Q: What is the target?

A: It is BgtE-20055, a protein of the powdery mildew fungus Blumeria graminis.

Q: Here is its sequence: MKFFTIGSVSALFCILGPVTAMSNKSKQQPLPVPKPNQEFTMSCQNGNSYEKSQLVLAVQTAKQVMGPNNTHNGYPFRLNWPPYEIPGQLWYYPVAEGQGIQDFVVFNTDDQIAGVVTRHVFNGQEIFRPCEII

The starting design, a 70-residue minibinder, is: QPHMNFLNLTEAQIRELKREFFLSLQEDYFLSKGKSSPSAAAKREFYEENKDWIEEQFYQWLDRQRAKQQ

In silico complex, binder last:
């Protein structure tokens, strides 16, 4: 277990919600996705943004790496959470990289773009924060 | 190395895990912007803009840890 002792943030825990032995807070509504013919921008909390054309190219690159039988090593990896309002297995592939933060295009088996997510790792687990459709 | 039993956490242990979770995400955010020593005001702004999302993620993460131990 890792401990961080960075200041001022500790006051934030004074407003704690109830603690439960068995949490039911894991339910997540599927996220909306861009329509196939829609122009859009993805805006991430880290300040990065991506135009549809950038994401289309990233998906094309990911599909070339995957090949016809999905026998590749490395990216793209399967995205198991969060859920999106789009059918099929979801994959994530790098769009940009930064120190400690990384953004990925999310797409399905029909090369439809679901969105962009920013990765964070806590205690050995990947946590993906969805970027906003604009 | 200590092994955490996620099924029997006290309230104090959950508070500390949640604090660690918030601080980890905050550190990643500021490192992505090239800042290793953000101001107190910047940290407060990050908290206010993200606290609900981070808390939801924390409990989802905790549920996954508990499920692995059952």

Where does it sit?

A: Two binder helices lie against target strands around His120, Phe122, Ile127 and Arg129, with Trp81 and other loop residues nearby. Every structure and binding outcome here is computed, not measured. Each step is compared with the template, the best design so far, and swaps always refer to binder residues.

Q: What does Glu27Arg do in the first helix?

A: Predicted binding is unchanged. Neither side chain keeps a contact with the target, which may be why reversing the charge matters little. The binder shifts and its Gln57 leaves target Trp81. The starting design remains the template.

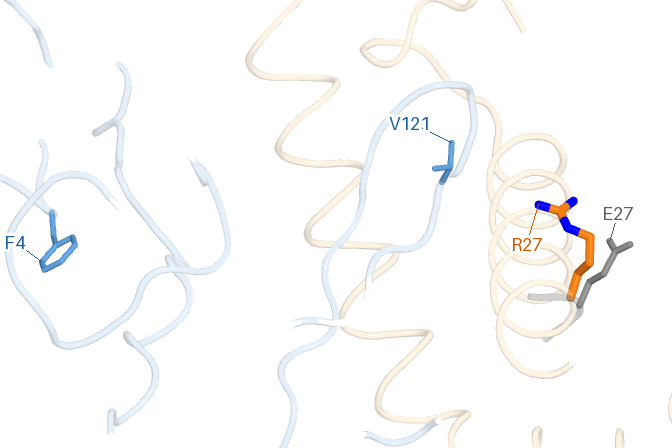
Glu27Arg with target Phe4 and Val121, showing the old side chain in gray, the new one in orange and target residues in blue. Here and below, any dashes link polar atoms that lie close in one sampled model; some don't hold up in repeat predictions, and the text doesn't count them.

Q: And Leu25Phe, in the same helix?

A: Predicted affinity increases greatly. Leucine rests against target His120, while phenylalanine, in an adjusted pose, reaches Ile127 too. The broad aromatic ring probably covers this patch more fully. Phe25 joins the template.

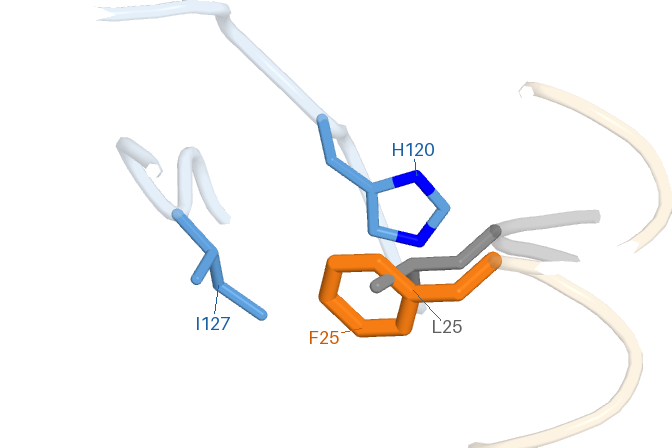
Leu25Phe with target His120 and Ile127.

Q: What about Tyr29Pro with Tyr59Ser?

A: The pair is predicted to be strongly deleterious and is dropped. Tyr29 lies against target Gln45 and Tyr59 has no lasting contact, but the variant cannot be placed reliably. Proline lacks the backbone NH that a helix needs, making it a plausible culprit, though losing Tyr59 could also matter.

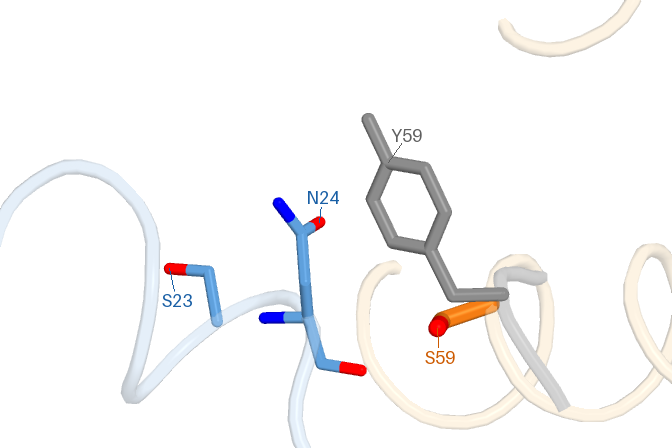
Tyr59Ser overlaid on the template's pose, with target Ser23 and Asn24.

Q: How do Phe25Thr and Lys68Leu fare?

A: Predicted binding is sharply reduced, so the template stays. Phe25 covers target His120 and Ile127, whereas Lys68 only grazes Gln125. The variant's position is uncertain. Small, polar threonine probably cannot replace the ring, but the swaps are not separated.

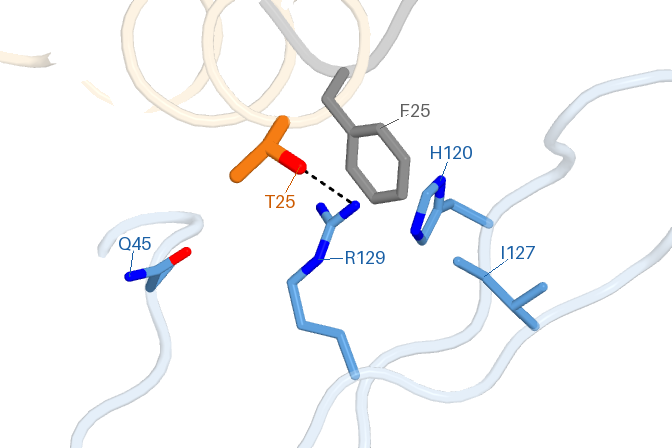
Phe25Thr with target Gln45, His120, Ile127 and Arg129.

Q: What happens with Glu49Leu and Trp61Phe, in the second helix?

A: Predicted binding is improved, and both are carried forward. Position 49 has no persistent contact before or after. Trp61 meets target Phe122, while Phe61 meets Gln125 as well, and the binder shifts so that its Gln65 also touches Gln125. The smaller ring may fit more snugly, although leucine's preference for helices could contribute.

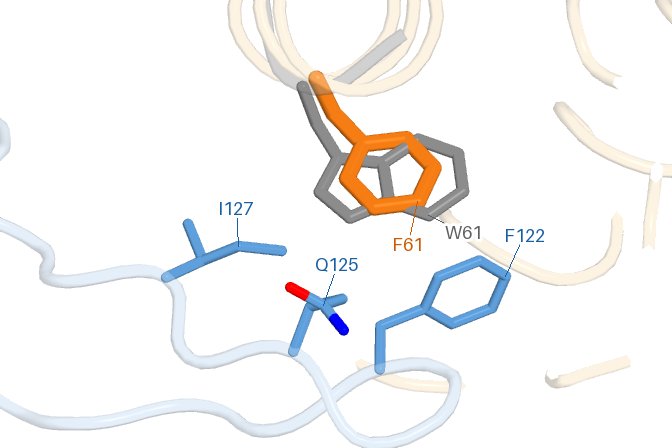
Trp61Phe with target Phe122, Gln125 and Ile127, the old binder overlaid on the new pose.

Q: Next, Phe25Ile with Asn50Asp?

A: Predicted affinity decreases, and the pair is set aside. Asn50 hydrogen-bonds to target Arg129; Asp50 forms a salt bridge there and a hydrogen bond to target Gln45. Binder Gln57 also regains target Trp81. However, Ile25 loses Ile127 and only brushes His120, and binder Ser24 loses its hydrogen bond to that histidine. These losses may outweigh the gains.

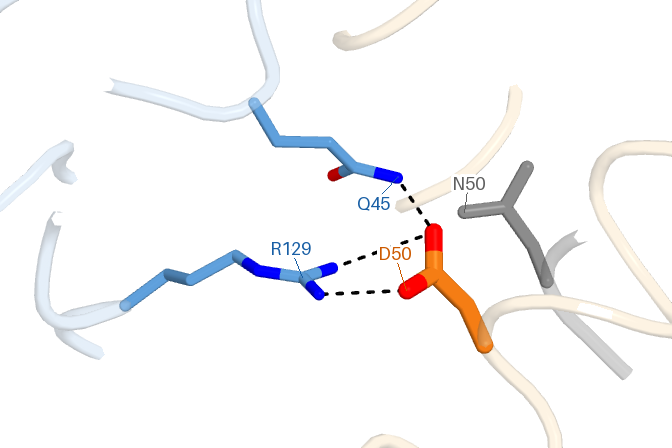
Asn50Asp with target Gln45 and Arg129.

Q: What about Phe21Tyr with Asn50Gln?

A: They are predicted to weaken binding greatly and are not kept. Tyr21 retains phenylalanine's contacts with target Phe122 and Ile127, and Gln50 hydrogen-bonds to target Gln45 as well as Arg129. Binder Gln60 slips off target Trp81, but the contacts hardly explain so large a drop. Tyrosine's hydroxyl may be costly in a nonpolar patch.

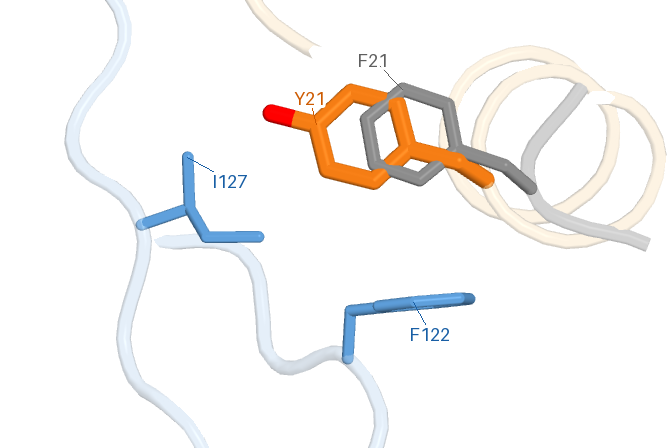
Phe21Tyr with target Phe122 and Ile127.

Q: And Phe25Ile paired with Gln60Met?

A: The combination is predicted to be neutral, leaving the template as it is. Ile25 touches target His120 but not Ile127, and Met60 lies against target Trp81 as glutamine does. Binder Ser24 loses its hydrogen bond to His120 and Asp28 its packing there, while Tyr29 gains target Asn46. Methionine against the tryptophan ring might offset the losses.

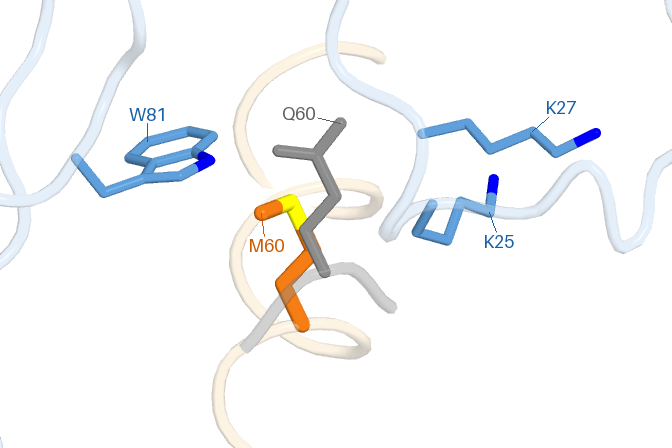
Gln60Met with target Lys25, Lys27 and Trp81.

Q: What do Leu17Ser and Phe21Tyr do?

A: Predicted affinity decreases steeply, and no dependable pose emerges. In the template, which stays, Leu17 and Phe21 both touch target Phe122, and Phe21 also reaches Ile127. Each swap brings a hydroxyl to this greasy surface, so either could be responsible.

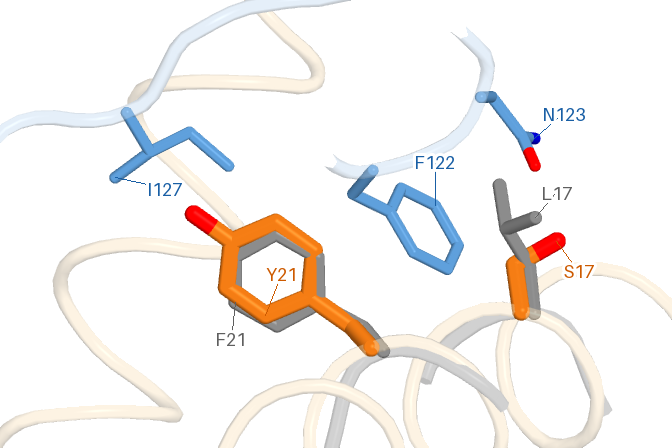
Phe21Tyr and Leu17Ser overlaid on the template's pose, with target Phe122, Asn123 and Ile127.

Q: How about Ser32Asn?

A: Predicted binding is essentially unchanged, and the swap is not adopted. Serine skims target Asn46, while asparagine hydrogen-bonds to target Gln102. A polar bond at the edge of an interface may gain little over bonding to water.

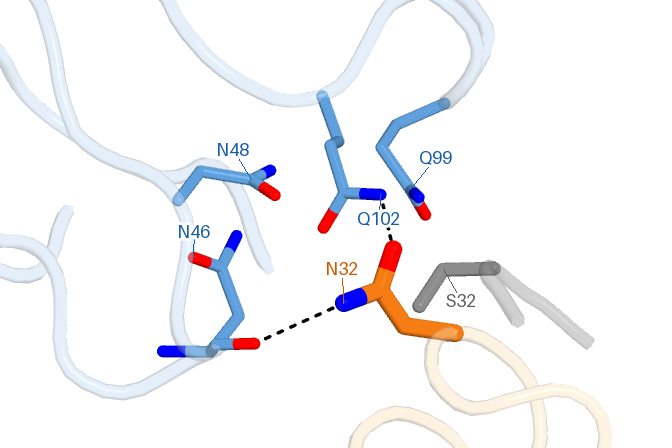
Ser32Asn with target Asn46, Asn48, Gln99 and Gln102.

Q: What follows from Asn50Trp and Phe61Gln?

A: Predicted binding is heavily reduced, and both are discarded. The variant has no trustworthy placement. Bulky tryptophan may disrupt the hydrogen bond that Asn50 makes to target Arg129, while glutamine removes the ring lying against target Phe122 and Gln125. Their shares cannot be told apart.

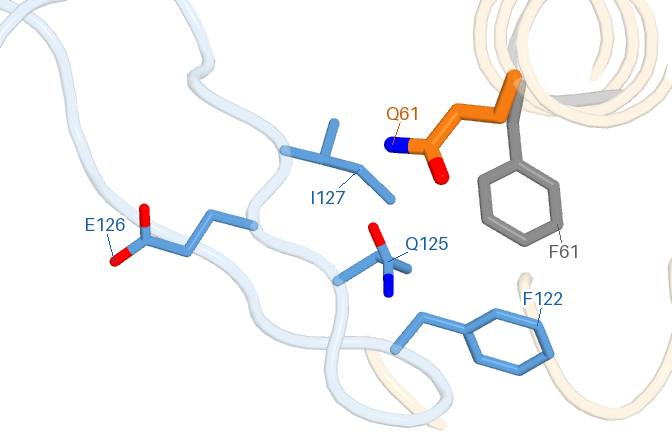
Phe61Gln overlaid on the template's pose, with target Phe122, Gln125, Glu126 and Ile127.

Q: And Gln1Thr with Ser24Leu?

A: These are predicted to be deleterious, so neither is kept. Position 1 loses a faint contact with target Asn123. Ser24 hydrogen-bonds to target His120 and touches Phe122; leucine touches both, plus Val121, but cannot form that bond. As the binder shifts, its Gln60 gains a hydrogen bond to target Gln28 and its Gln65 leaves Gln125.

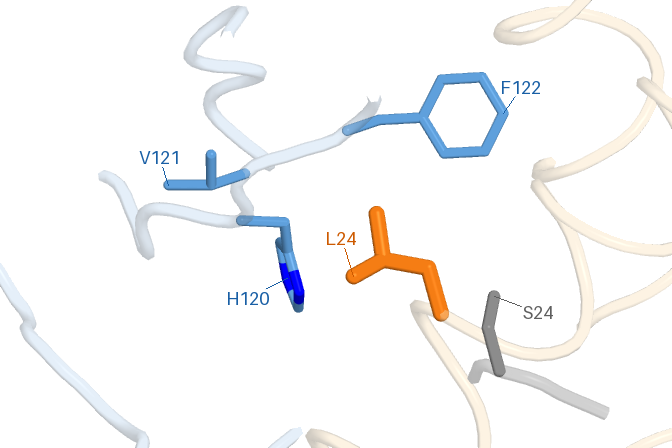
Ser24Leu with target His120, Val121 and Phe122.

Q: What if Ser24Leu comes with Arg64Met?

A: Predicted affinity decreases, and the template stands. Leu24 contacts target Val121 and Phe122 without the bond to His120, and binder Gln65 again leaves Gln125. Position 64 trades a marginal contact with target Ile127 for one with Gln125. The repeated result suggests that serine's small size or its hydrogen bond matters, though Ser24Leu is not tested alone.

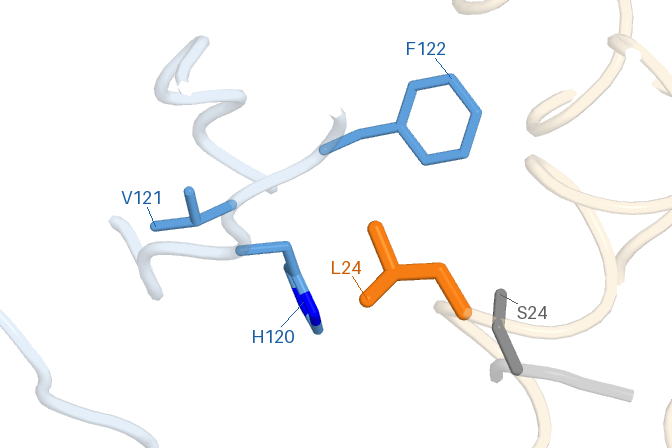
Ser24Leu with target His120, Val121 and Phe122.

Q: What does Tyr29Leu do?

A: It is predicted to be neutral and is not taken up. Tyrosine only grazes target Gln45 in this template, whereas leucine sits against Gln45 and Asn46. Nonpolar contact with these polar loop residues seems to add little, and the ring appears dispensable.

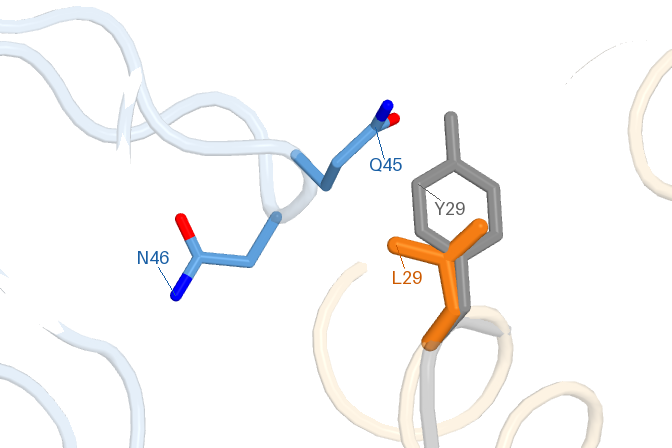
Tyr29Leu with target Gln45 and Asn46, the old binder overlaid on the new pose.

Q: And Asn50Tyr?

A: This swap alone is predicted to weaken binding severely, so Asn50 stays. Asparagine hydrogen-bonds to target Arg129, but with tyrosine the binder's position becomes doubtful. Taken with the tryptophan variant, this suggests that large rings fit poorly here.

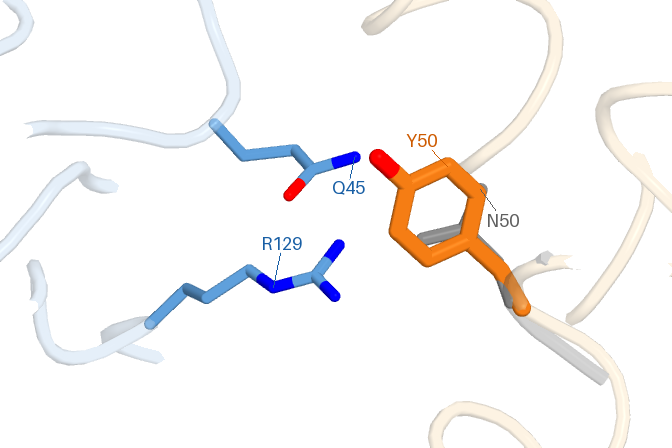
Asn50Tyr overlaid on the template's pose, with target Gln45 and Arg129.

Q: How about Leu17Val with Phe21Tyr?

A: Predicted binding is greatly reduced, with no reliable pose, and the template is retained. Valine is nonpolar, but shorter than leucine and less suited to helices, so it may support target Phe122 poorly. Every variant carrying Tyr21 fares badly, which casts suspicion on its hydroxyl near target Phe122 and Ile127 without isolating it.

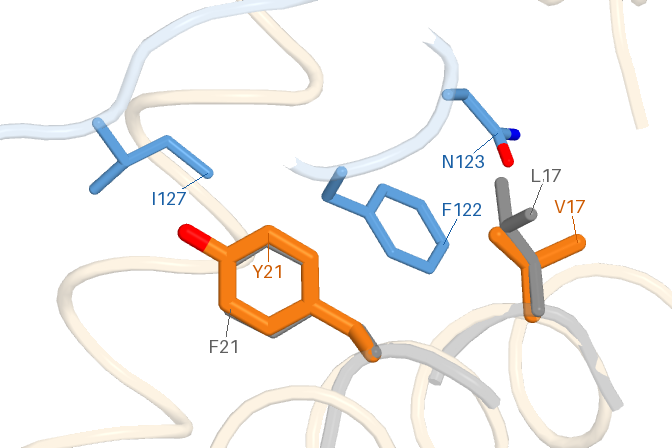
Phe21Tyr and Leu17Val overlaid on the template's pose, with target Phe122, Asn123 and Ile127.

Q: What about Asn50Asp with Gln65Met?

A: The pair is predicted to strengthen binding, and both enter the template. Asp50 replaces the hydrogen bond to target Arg129 with a salt bridge and adds a hydrogen bond to target Gln45. Met65 lies against target Gln125, as glutamine does. Charge pairing is a plausible reason, but methionine may contribute, and aspartate's earlier pairing with Ile25 lowers predicted affinity.

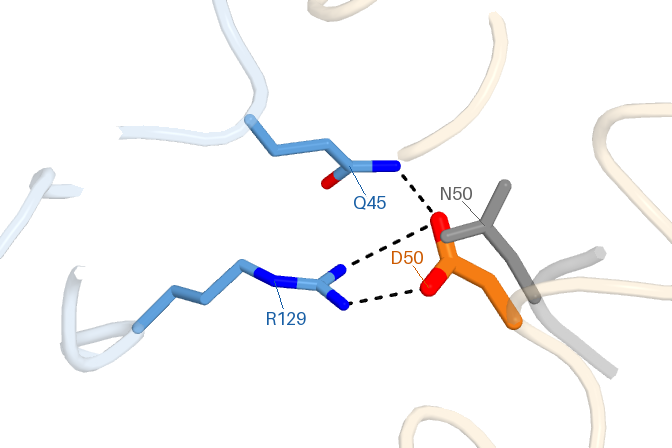
Asn50Asp with target Gln45 and Arg129.

Q: And Glu45Arg with Lys68Gln?

A: Predicted binding is unchanged, so the template is kept. Binder position 45 makes no regular contact either way, and Gln68 hydrogen-bonds to target Gln125 just as lysine does. That bond apparently needs no positive charge.

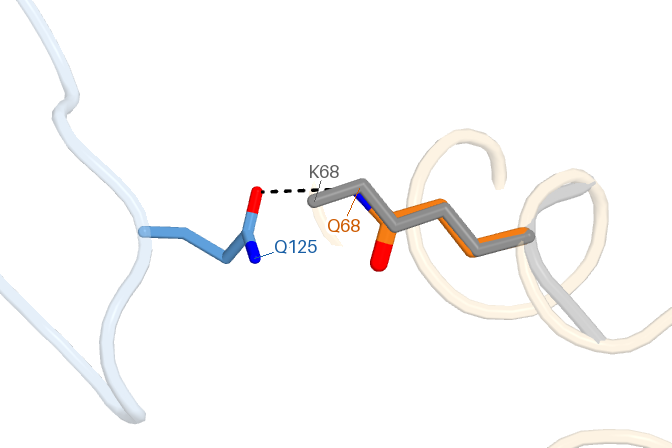
Lys68Gln with target Gln125, the old binder overlaid on the new pose.

Q: Which design is best overall?

A: It carries Leu25Phe, Glu49Leu, Asn50Asp, Trp61Phe and Gln65Met. Its predicted binding is greatly improved over the start, and its interface is modelled with confidence.

Its sequence is: QPHMNFLNLTEAQIRELKREFFLSFQEDYFLSKGKSSPSAAAKREFYELDKDWIEEQFYQFLDRMRAKQQ

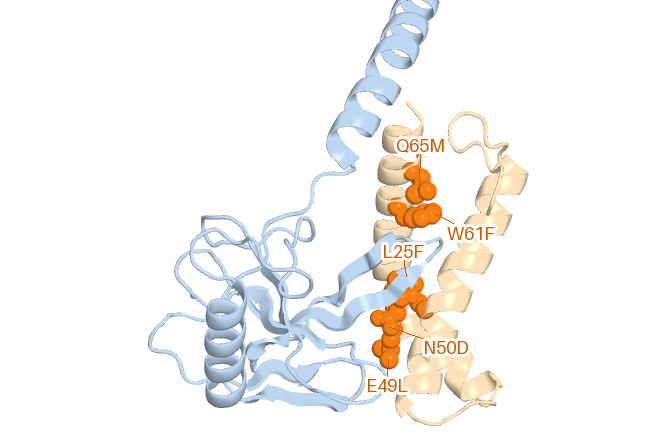
The final complex, with the target in pale blue, the binder in pale orange and side chains that differ from the start as orange spheres.

Q: What does this target want from a binder?

A: The predictions favor nonpolar cover for its strands, with binder Leu17, Phe21 and Phe61 around target Phe122, and Phe21 and Phe25 against Ile127. Phe25, which also covers target His120, is the clearest single gain, although isoleucine is tolerated alongside Met60.

They also favor compact polar partners: binder Ser24 and Asp28 hydrogen-bonding to target His120, and Asp50 engaging target Arg129 and Gln45. Binder Trp53 lies against Arg129 too, Gln60 meets target Trp81, and Met65 and a hydrogen-bonding side chain at 68 meet target Gln125. Binder positions 27, 32 and 45 accept the swaps tried, as does 29 with leucine.

The predictions argue most directly against a large ring at binder position 50. On evidence from paired swaps, they also disfavor tyrosine at 21, leucine at 24, threonine at 25, smaller residues at 17, glutamine at 61 and proline within the first helix.